# Side-chain changes in a nanobody against a bacterial HNH endonuclease

The target is a bacterial HNH endonuclease: MTTNYTNTFIAVAPDCPVVVAEAPPVTATPTVAALQFELISEHPYEMTSDEILFAVHAIRNSISEAERAVGWERFFAKDQACLRASPLGKRYGWGTHHDADGRVALHGIGTPEYDRLAYRTDITHKAAMRSSRA

The starting nanobody, numbered sequentially rather than by an antibody scheme: QVQLVESGGGLVQAGGSLRLSCAASGFTISFMFSYWYRQAPGKEREWVAAISGGTGRQEYADSVKGRFTISRDNAKNTVYLQMNSLKPEDTAVYYCYVVSLGEYWGQGTQVTVSA

Predicted structure:
Amino acid sequence: MTTNYTNTFIAVAPDCPVVVAEAPPVTATPTVAALQFELISEHPYEMTSDEILFAVHAIRNSISEAERAVGWERFFAKDQACLRASPLGKRYGWGTHHDADGRVALHGIGTPEYDRLAYRTDITHKAAMRSSRA
Amino acid sequence: QVQLVESGGGLVQAGGSLRLSCAASGFTISFMFSYWYRQAPGKEREWVAAISGGTGRQEYADSVKGRFTISRDNAKNTVYLQMNSLKPEDTAVYYCYVVSLGEYWGQGTQVTVSA
Repeated sequence: MTTNYTNTFIAVAPDCPVVVAEAPPVTATPTVAALQFELISEHPYEMTSDEILFAVHAIRNSISEAERAVGWERFFAKDQACLRASPLGKRYGWGTHHDADGRVALHGIGTPEYDRLAYRTDITHKAAMRSSRA
Repeated sequence: QVQLVESGGGLVQAGGSLRLSCAASGFTISFMFSYWYRQAPGKEREWVAAISGGTGRQEYADSVKGRFTISRDNAKNTVYLQMNSLKPEDTAVYYCYVVSLGEYWGQGTQVTVSA
């Protein structure tokens, strides 16, 4: 299975509570959202969604370099939630742009870059999943 | 082999300052998160400060806010903790904790603050 998108902008969720993007909180141990944020922010357009999701999984489960090929096969043998499910878009106001090679960058609501991507007509548009609780 | 080595600990009088360093050896580091923890005798290890790798966001435990500053020098593969206005209750072994391609702990450095 794959979580990759190409030529796609995933806008923030319709019920995203912020009007300006904010970094996920830094806590005593890093959350999945905080790890995703740091990976993508440091490596704009360098990693696919699958690579980002697996990198977070590998860090949290201490998967060594030698174990990565097997770890990858095991990880993607099951359905994995894509970045539409991430708190980045659901809560913290971050859209993701997936380029022609499936490589991801973050763009925050409240910036001109977000607006340009949100209104492009030559790419696919999706939204982050709603939190669905009031 | 990945190793984190803390240094800069020692004995200091209350009100004084120390700067702790945590140097990585055996790899080039892209730290995602860097932390300082401390453990006083008979207590559980507690979080002190954190800095995120890419954005440099800093967070502190309430007990050290305004007195301690975490920083990072990626060119030197080093994390710092500047400790000012030290109090006897800051006496502990201080540990560096880093999240990168895995989770890594240093062996600790002793800080003792005398009255």

Every verdict on binding comes from assessing the interface of a predicted structure, so both structures and outcomes are computed, not measured.

## G54R/E59R

In the binder's CDR2, the backbone of G54 hydrogen-bonds to target E38 and E42, while E59 rests against target V26. Do two arginines suit this partly acidic surface?

Result: Predicted affinity falls sharply, and no reliable pose emerges. The long side chains may crowd the interface, though neither can be blamed alone.

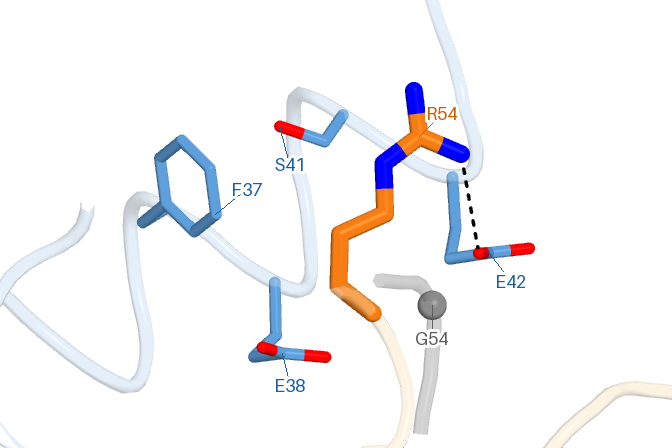
G54R near target F37, E38, S41 and E42, with the old side chain gray, the new one orange and target residues blue. Only one of the repeated predictions is pictured each time, with dashes for its possible hydrogen bonds; the description keeps to bonds found in a majority of the models.

## E59F

Binder E59 touches the nonpolar target V26. Is phenylalanine a better partner for that valine?

Result: The mutant is predicted to bind far worse and cannot be placed with confidence. The ring may be too bulky for the space.

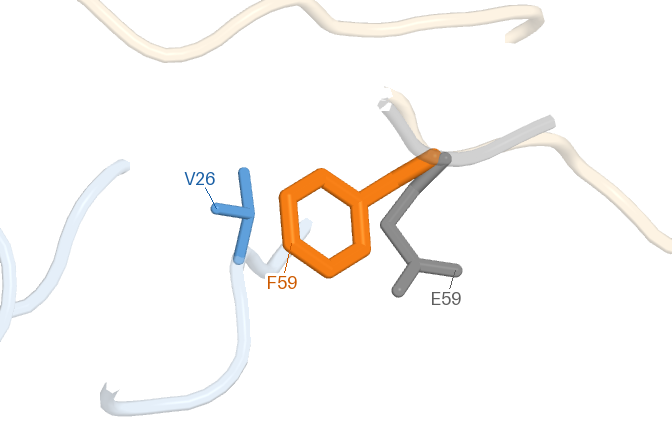
E59F beside target V26.

## M32D

M32 in CDR1 lies against target L35, L39 and I59, all in helices. What happens with aspartate here?

Result: The change is predicted to be harmful, and the pose becomes uncertain. A short, charged side chain probably gives up water without finding a partner among these hydrocarbons.

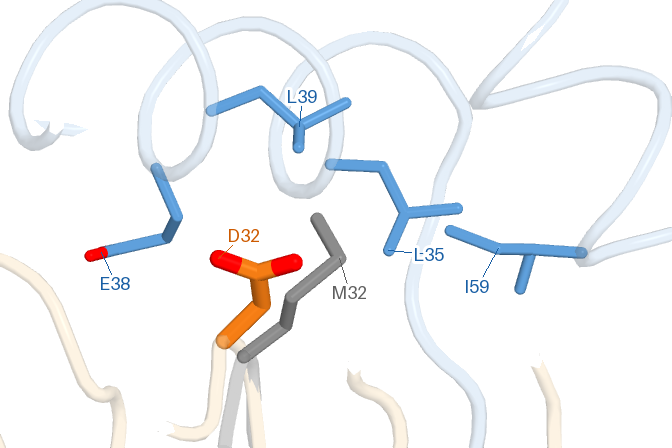
M32D among target L35, E38, L39 and I59.

## S30A/Y35H

In CDR1, S30 has no steady contact, while Y35 meets target A28 and P30 and hydrogen-bonds to the backbone of target T27. How do alanine and histidine fare?

Result: Predicted affinity falls, with no dependable pose. Histidine may cover the nonpolar loop residues poorly, but its effect cannot be separated from that of S30A.

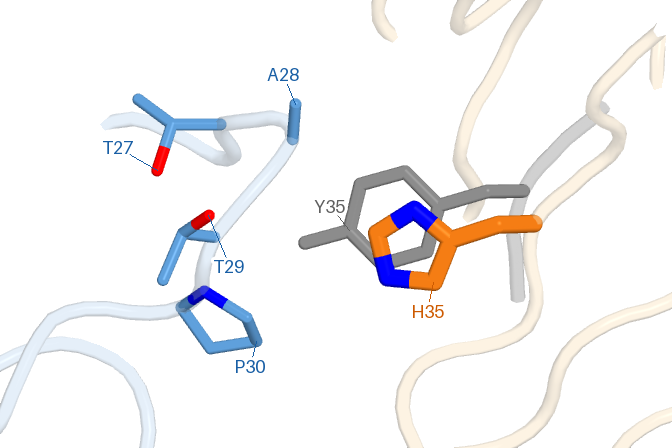
Y35H beside target T27, A28, T29 and P30.

## Y35W

Binder Y35 leans on the target loop at A28 and P30. Does tryptophan's broader ring help?

Result: This mutant is predicted to bind worse, and its placement is unclear. The rigid double ring may fit the loop poorly.

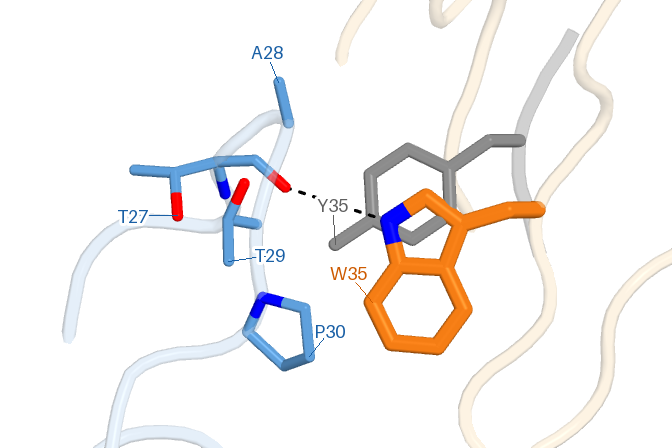
Y35W beside target T27, A28, T29 and P30.

## F33L

F33 in CDR1 sits between target loop residues V26 and P30 and helix residues A34, L35 and E38. Can leucine do the same job?

Result: Predicted affinity falls, and the pose is unresolved. Leucine is hydrophobic too, but probably fills less of the space between loop and helix.

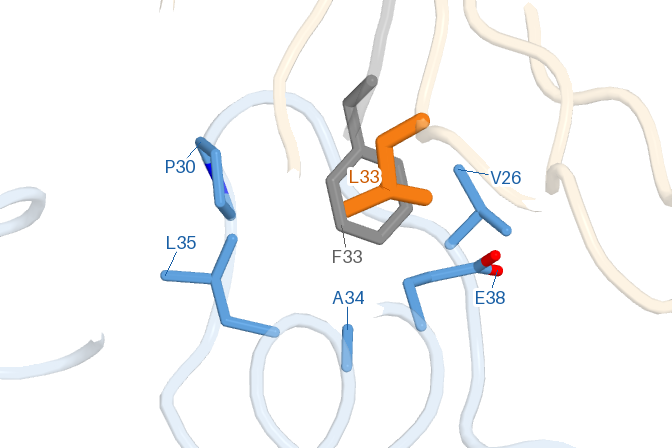
F33L among target V26, P30, A34, L35 and E38.

## R57Y

R57 in CDR2 touches target A23 and V26, hydrogen-bonds to the backbone of target P24 and forms a salt bridge with target E38. What does tyrosine do in its place?

Result: The change is predicted to be very harmful, leaving no trustworthy pose. A stiff ring may not fit where a flexible chain does.

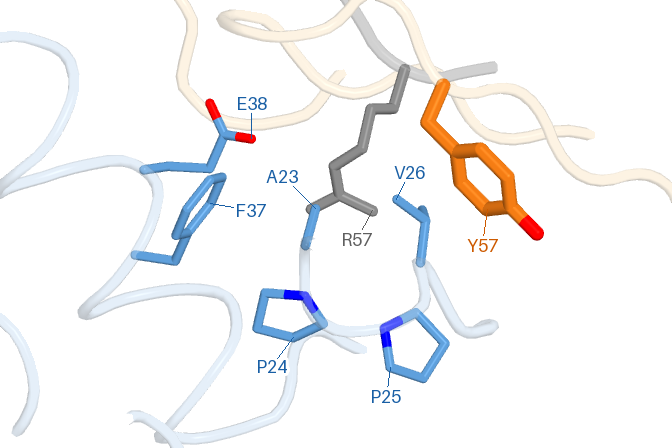
R57Y near target A23, P24, V26 and E38.

## I29F

The parent is still the starting nanobody, whose CDR1 residue I29 makes no consistent contact. Does phenylalanine make a difference there?

Result: Predicted affinity rises sharply, and this mutant becomes the parent. F29 reaches target L39 and H43, likely extending the hydrophobic interface. Binder S30 gains a hydrogen bond to target H43, binder M32 meets target E38, and the backbone of binder L101 bonds to target R68. Binder S52 loses its hydrogen bond and some packing with target E38.

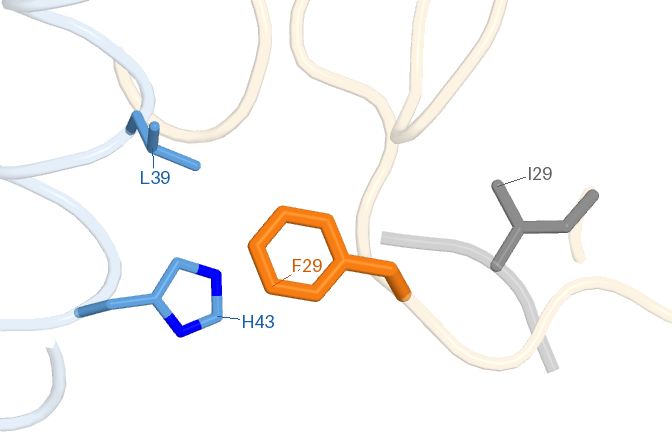
I29F near target L39 and H43, with the old binder laid onto the new pose.

## Y35M

Binder Y35 hydrogen-bonds to the backbone of target T27 and covers target A28 and P30. What if methionine, with neither ring nor hydroxyl, takes over?

Result: The change is predicted to be helpful and is kept. M35 loses the hydrogen bond but holds both packing contacts, and binder V99 now touches target I59. Taken with the histidine and tryptophan mutants, this suggests that an adaptable nonpolar fit matters more here than the bond.

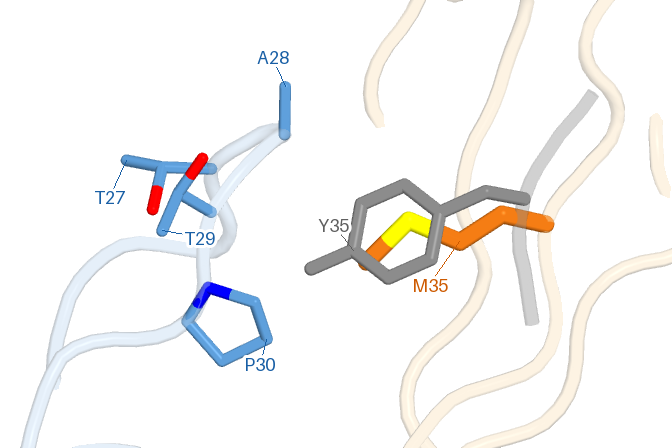
Y35M against target T27, A28, T29 and P30.

## M35Y/S52H

Binder M35 covers target A28 and P30, and S52 in CDR2 lies against target E38. How does restoring tyrosine at 35 combine with histidine at 52?

Result: The pair is predicted to bind far worse, without a settled pose. The previous parent had a defined pose and differs from this mutant only at 52, which points to histidine, perhaps crowding target E38.

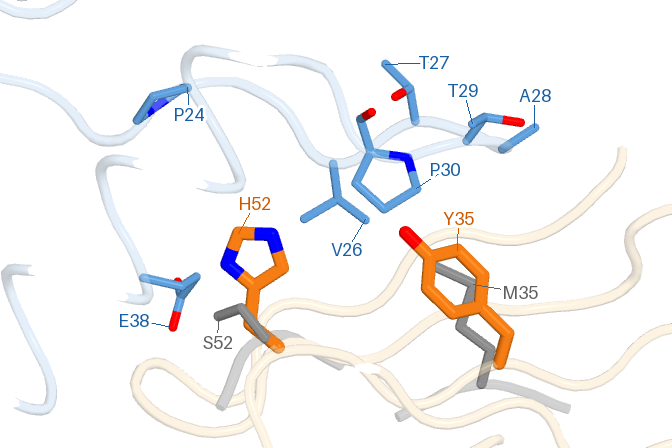
M35Y/S52H near target V26, T27, A28, P30 and E38.

## R57Q

Binder R57 still contacts target A23, P24 and V26 and pairs with target E38. What follows from a shorter, neutral glutamine?

Result: The change is predicted to be harmless but brings no clear gain, so the parent stays. Q57 keeps only the contact with target V26, while binder S52 regains its hydrogen bond to target E38. The salt bridge seems dispensable, so tyrosine's problem was more likely shape.

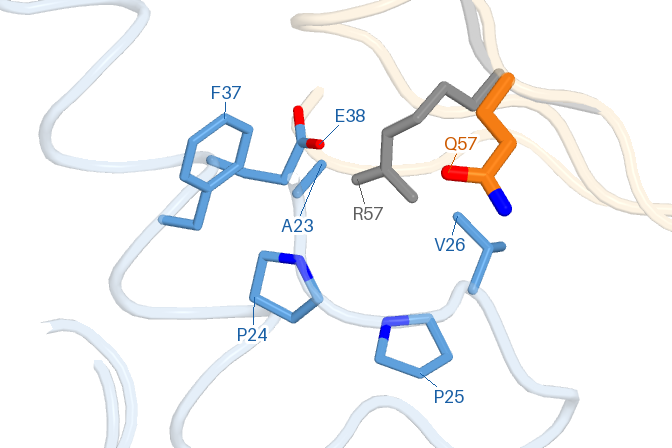
R57Q near target A23, P24, V26 and E38.

## F29L/F33L

Binder F29 touches target L39 and H43, while binder F33 spans target V26, P30, A34, L35 and E38. Can leucines replace both rings?

Result: Predicted affinity falls steeply, and no convincing pose remains. F33L was unfavorable alone, and shrinking F29 may remove further packing, though its share is not isolated.

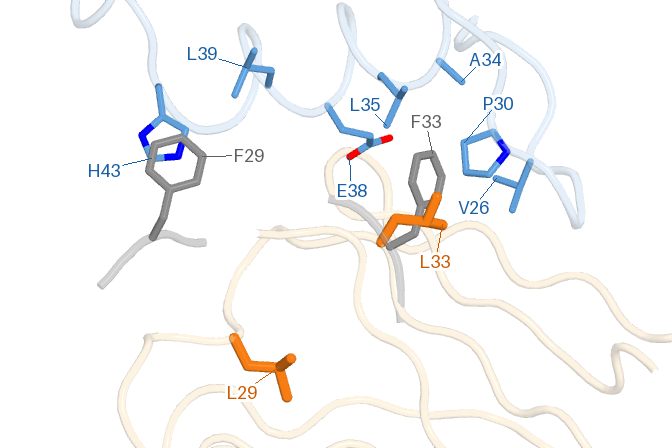
F29L/F33L near target V26, P30, L35, L39 and H43, with the mutant laid onto the parent's pose.

## E59T/L101F

Binder E59 touches target V26, and L101 in CDR3 hydrogen-bonds through its backbone to target R68. What do threonine and phenylalanine bring?

Result: Together they are predicted to be very harmful. Yet both contacts persist, F101 adds packing with target A55, A58 and R68, and binder S52 and T55 gain hydrogen bonds to target E38. The contacts do not explain the loss.

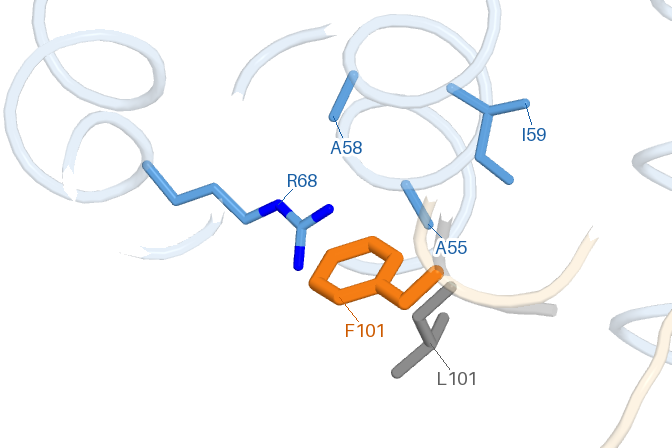
L101F near target A55, A58, I59 and R68.

## L101F

Binder L101 offers only that backbone bond to target R68. How does phenylalanine fare with binder E59 left in place?

Result: Again the mutant is predicted to bind far worse. F101 keeps the bond and touches target A55 and R68, so the cause is unclear. This change is enough for a large loss, leaving the effect of E59T unknown.

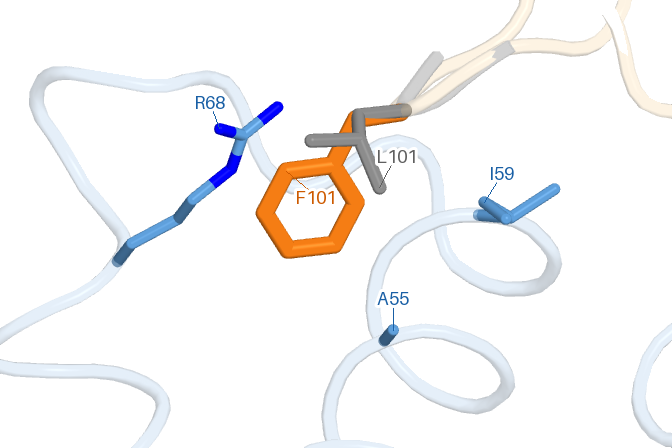
L101F near target A55, I59 and R68.

## G54A

Binder G54 bonds through its backbone to target E38 and E42. What does adding a methyl group do?

Result: Predicted affinity rises, and G54A joins the parent. A54 nestles against target F37, E38 and E42, keeping only the backbone bond to E38. Binder S52 and G53 gain hydrogen bonds to target E38, while binder R57 loses its salt bridge and its contacts with target A23 and P24. A methyl probably fills a gap too small for arginine.

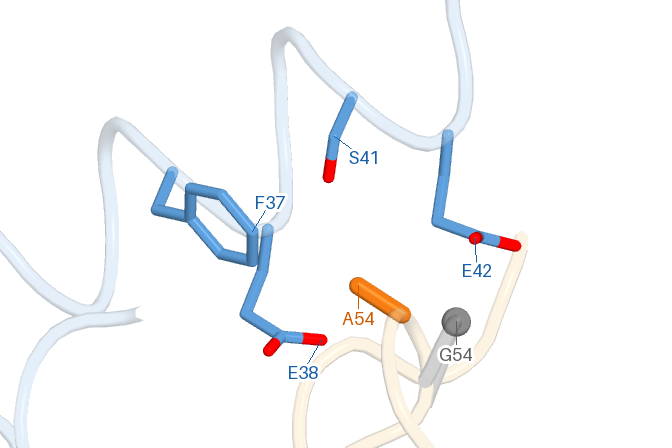
G54A against target F37, E38, S41 and E42.

## R57Q/E103K

Binder R57 now touches only target V26, and E103 in CDR3 hydrogen-bonds to target S62. What comes of glutamine at 57 with a charge reversal at 103?

Result: The mutant is predicted to bind better, and both changes are kept. Both contacts survive, and K103 also lies against target I59. Binder M32 and V99 lose touch with that isoleucine, and binder Y37 loses its bond to the backbone of target A28. R57Q was neutral earlier, which hints that lysine drives the gain, but that comparison used a different parent.

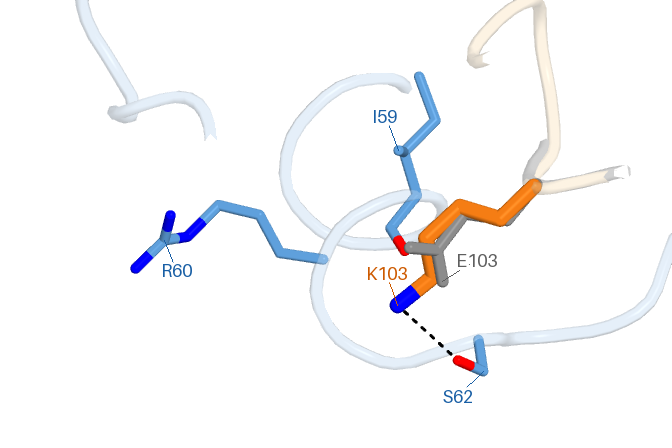
E103K near target I59, R60 and S62.

## What the target wants

The best design carries I29F/Y35M/G54A/R57Q/E103K and is predicted to bind far better than the start, with a confidently modelled interface.

Its sequence: QVQLVESGGGLVQAGGSLRLSCAASGFTFSFMFSMWYRQAPGKEREWVAAISGATGQQEYADSVKGRFTISRDNAKNTVYLQMNSLKPEDTAVYYCYVVSLGKYWGQGTQVTVSA

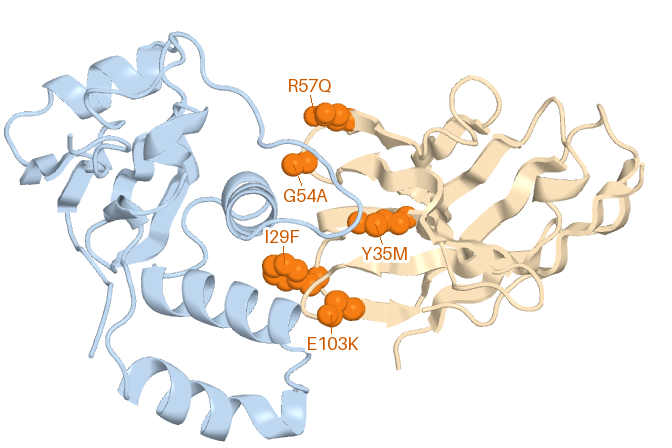
The final complex, with the target pale blue, the binder pale orange and side chains that differ from the start as orange spheres.

The predictions favor a hydrophobic CDR1: F33 between the target's loop and helix, F29 against target L39 and H43, M32 beside target L39, and a flexible M35 over target A28 and P30.

In CDR2 they favor small residues at 52 to 54, which hydrogen-bond to target E38, with alanine preferred at 54. Position 57 accepts flexible arginine or glutamine beside target V26. In CDR3 they favor keeping L101, whose backbone bonds to target R68, and probably lysine at 103 beside target I59 and S62.

They disfavor aspartate at binder position 32, leucine at 33, tryptophan at 35, and the rings tried at 52, 57, 59 and 101. Added bulk is predicted to help only at particular sites, and extra contacts alone do not ensure higher predicted affinity.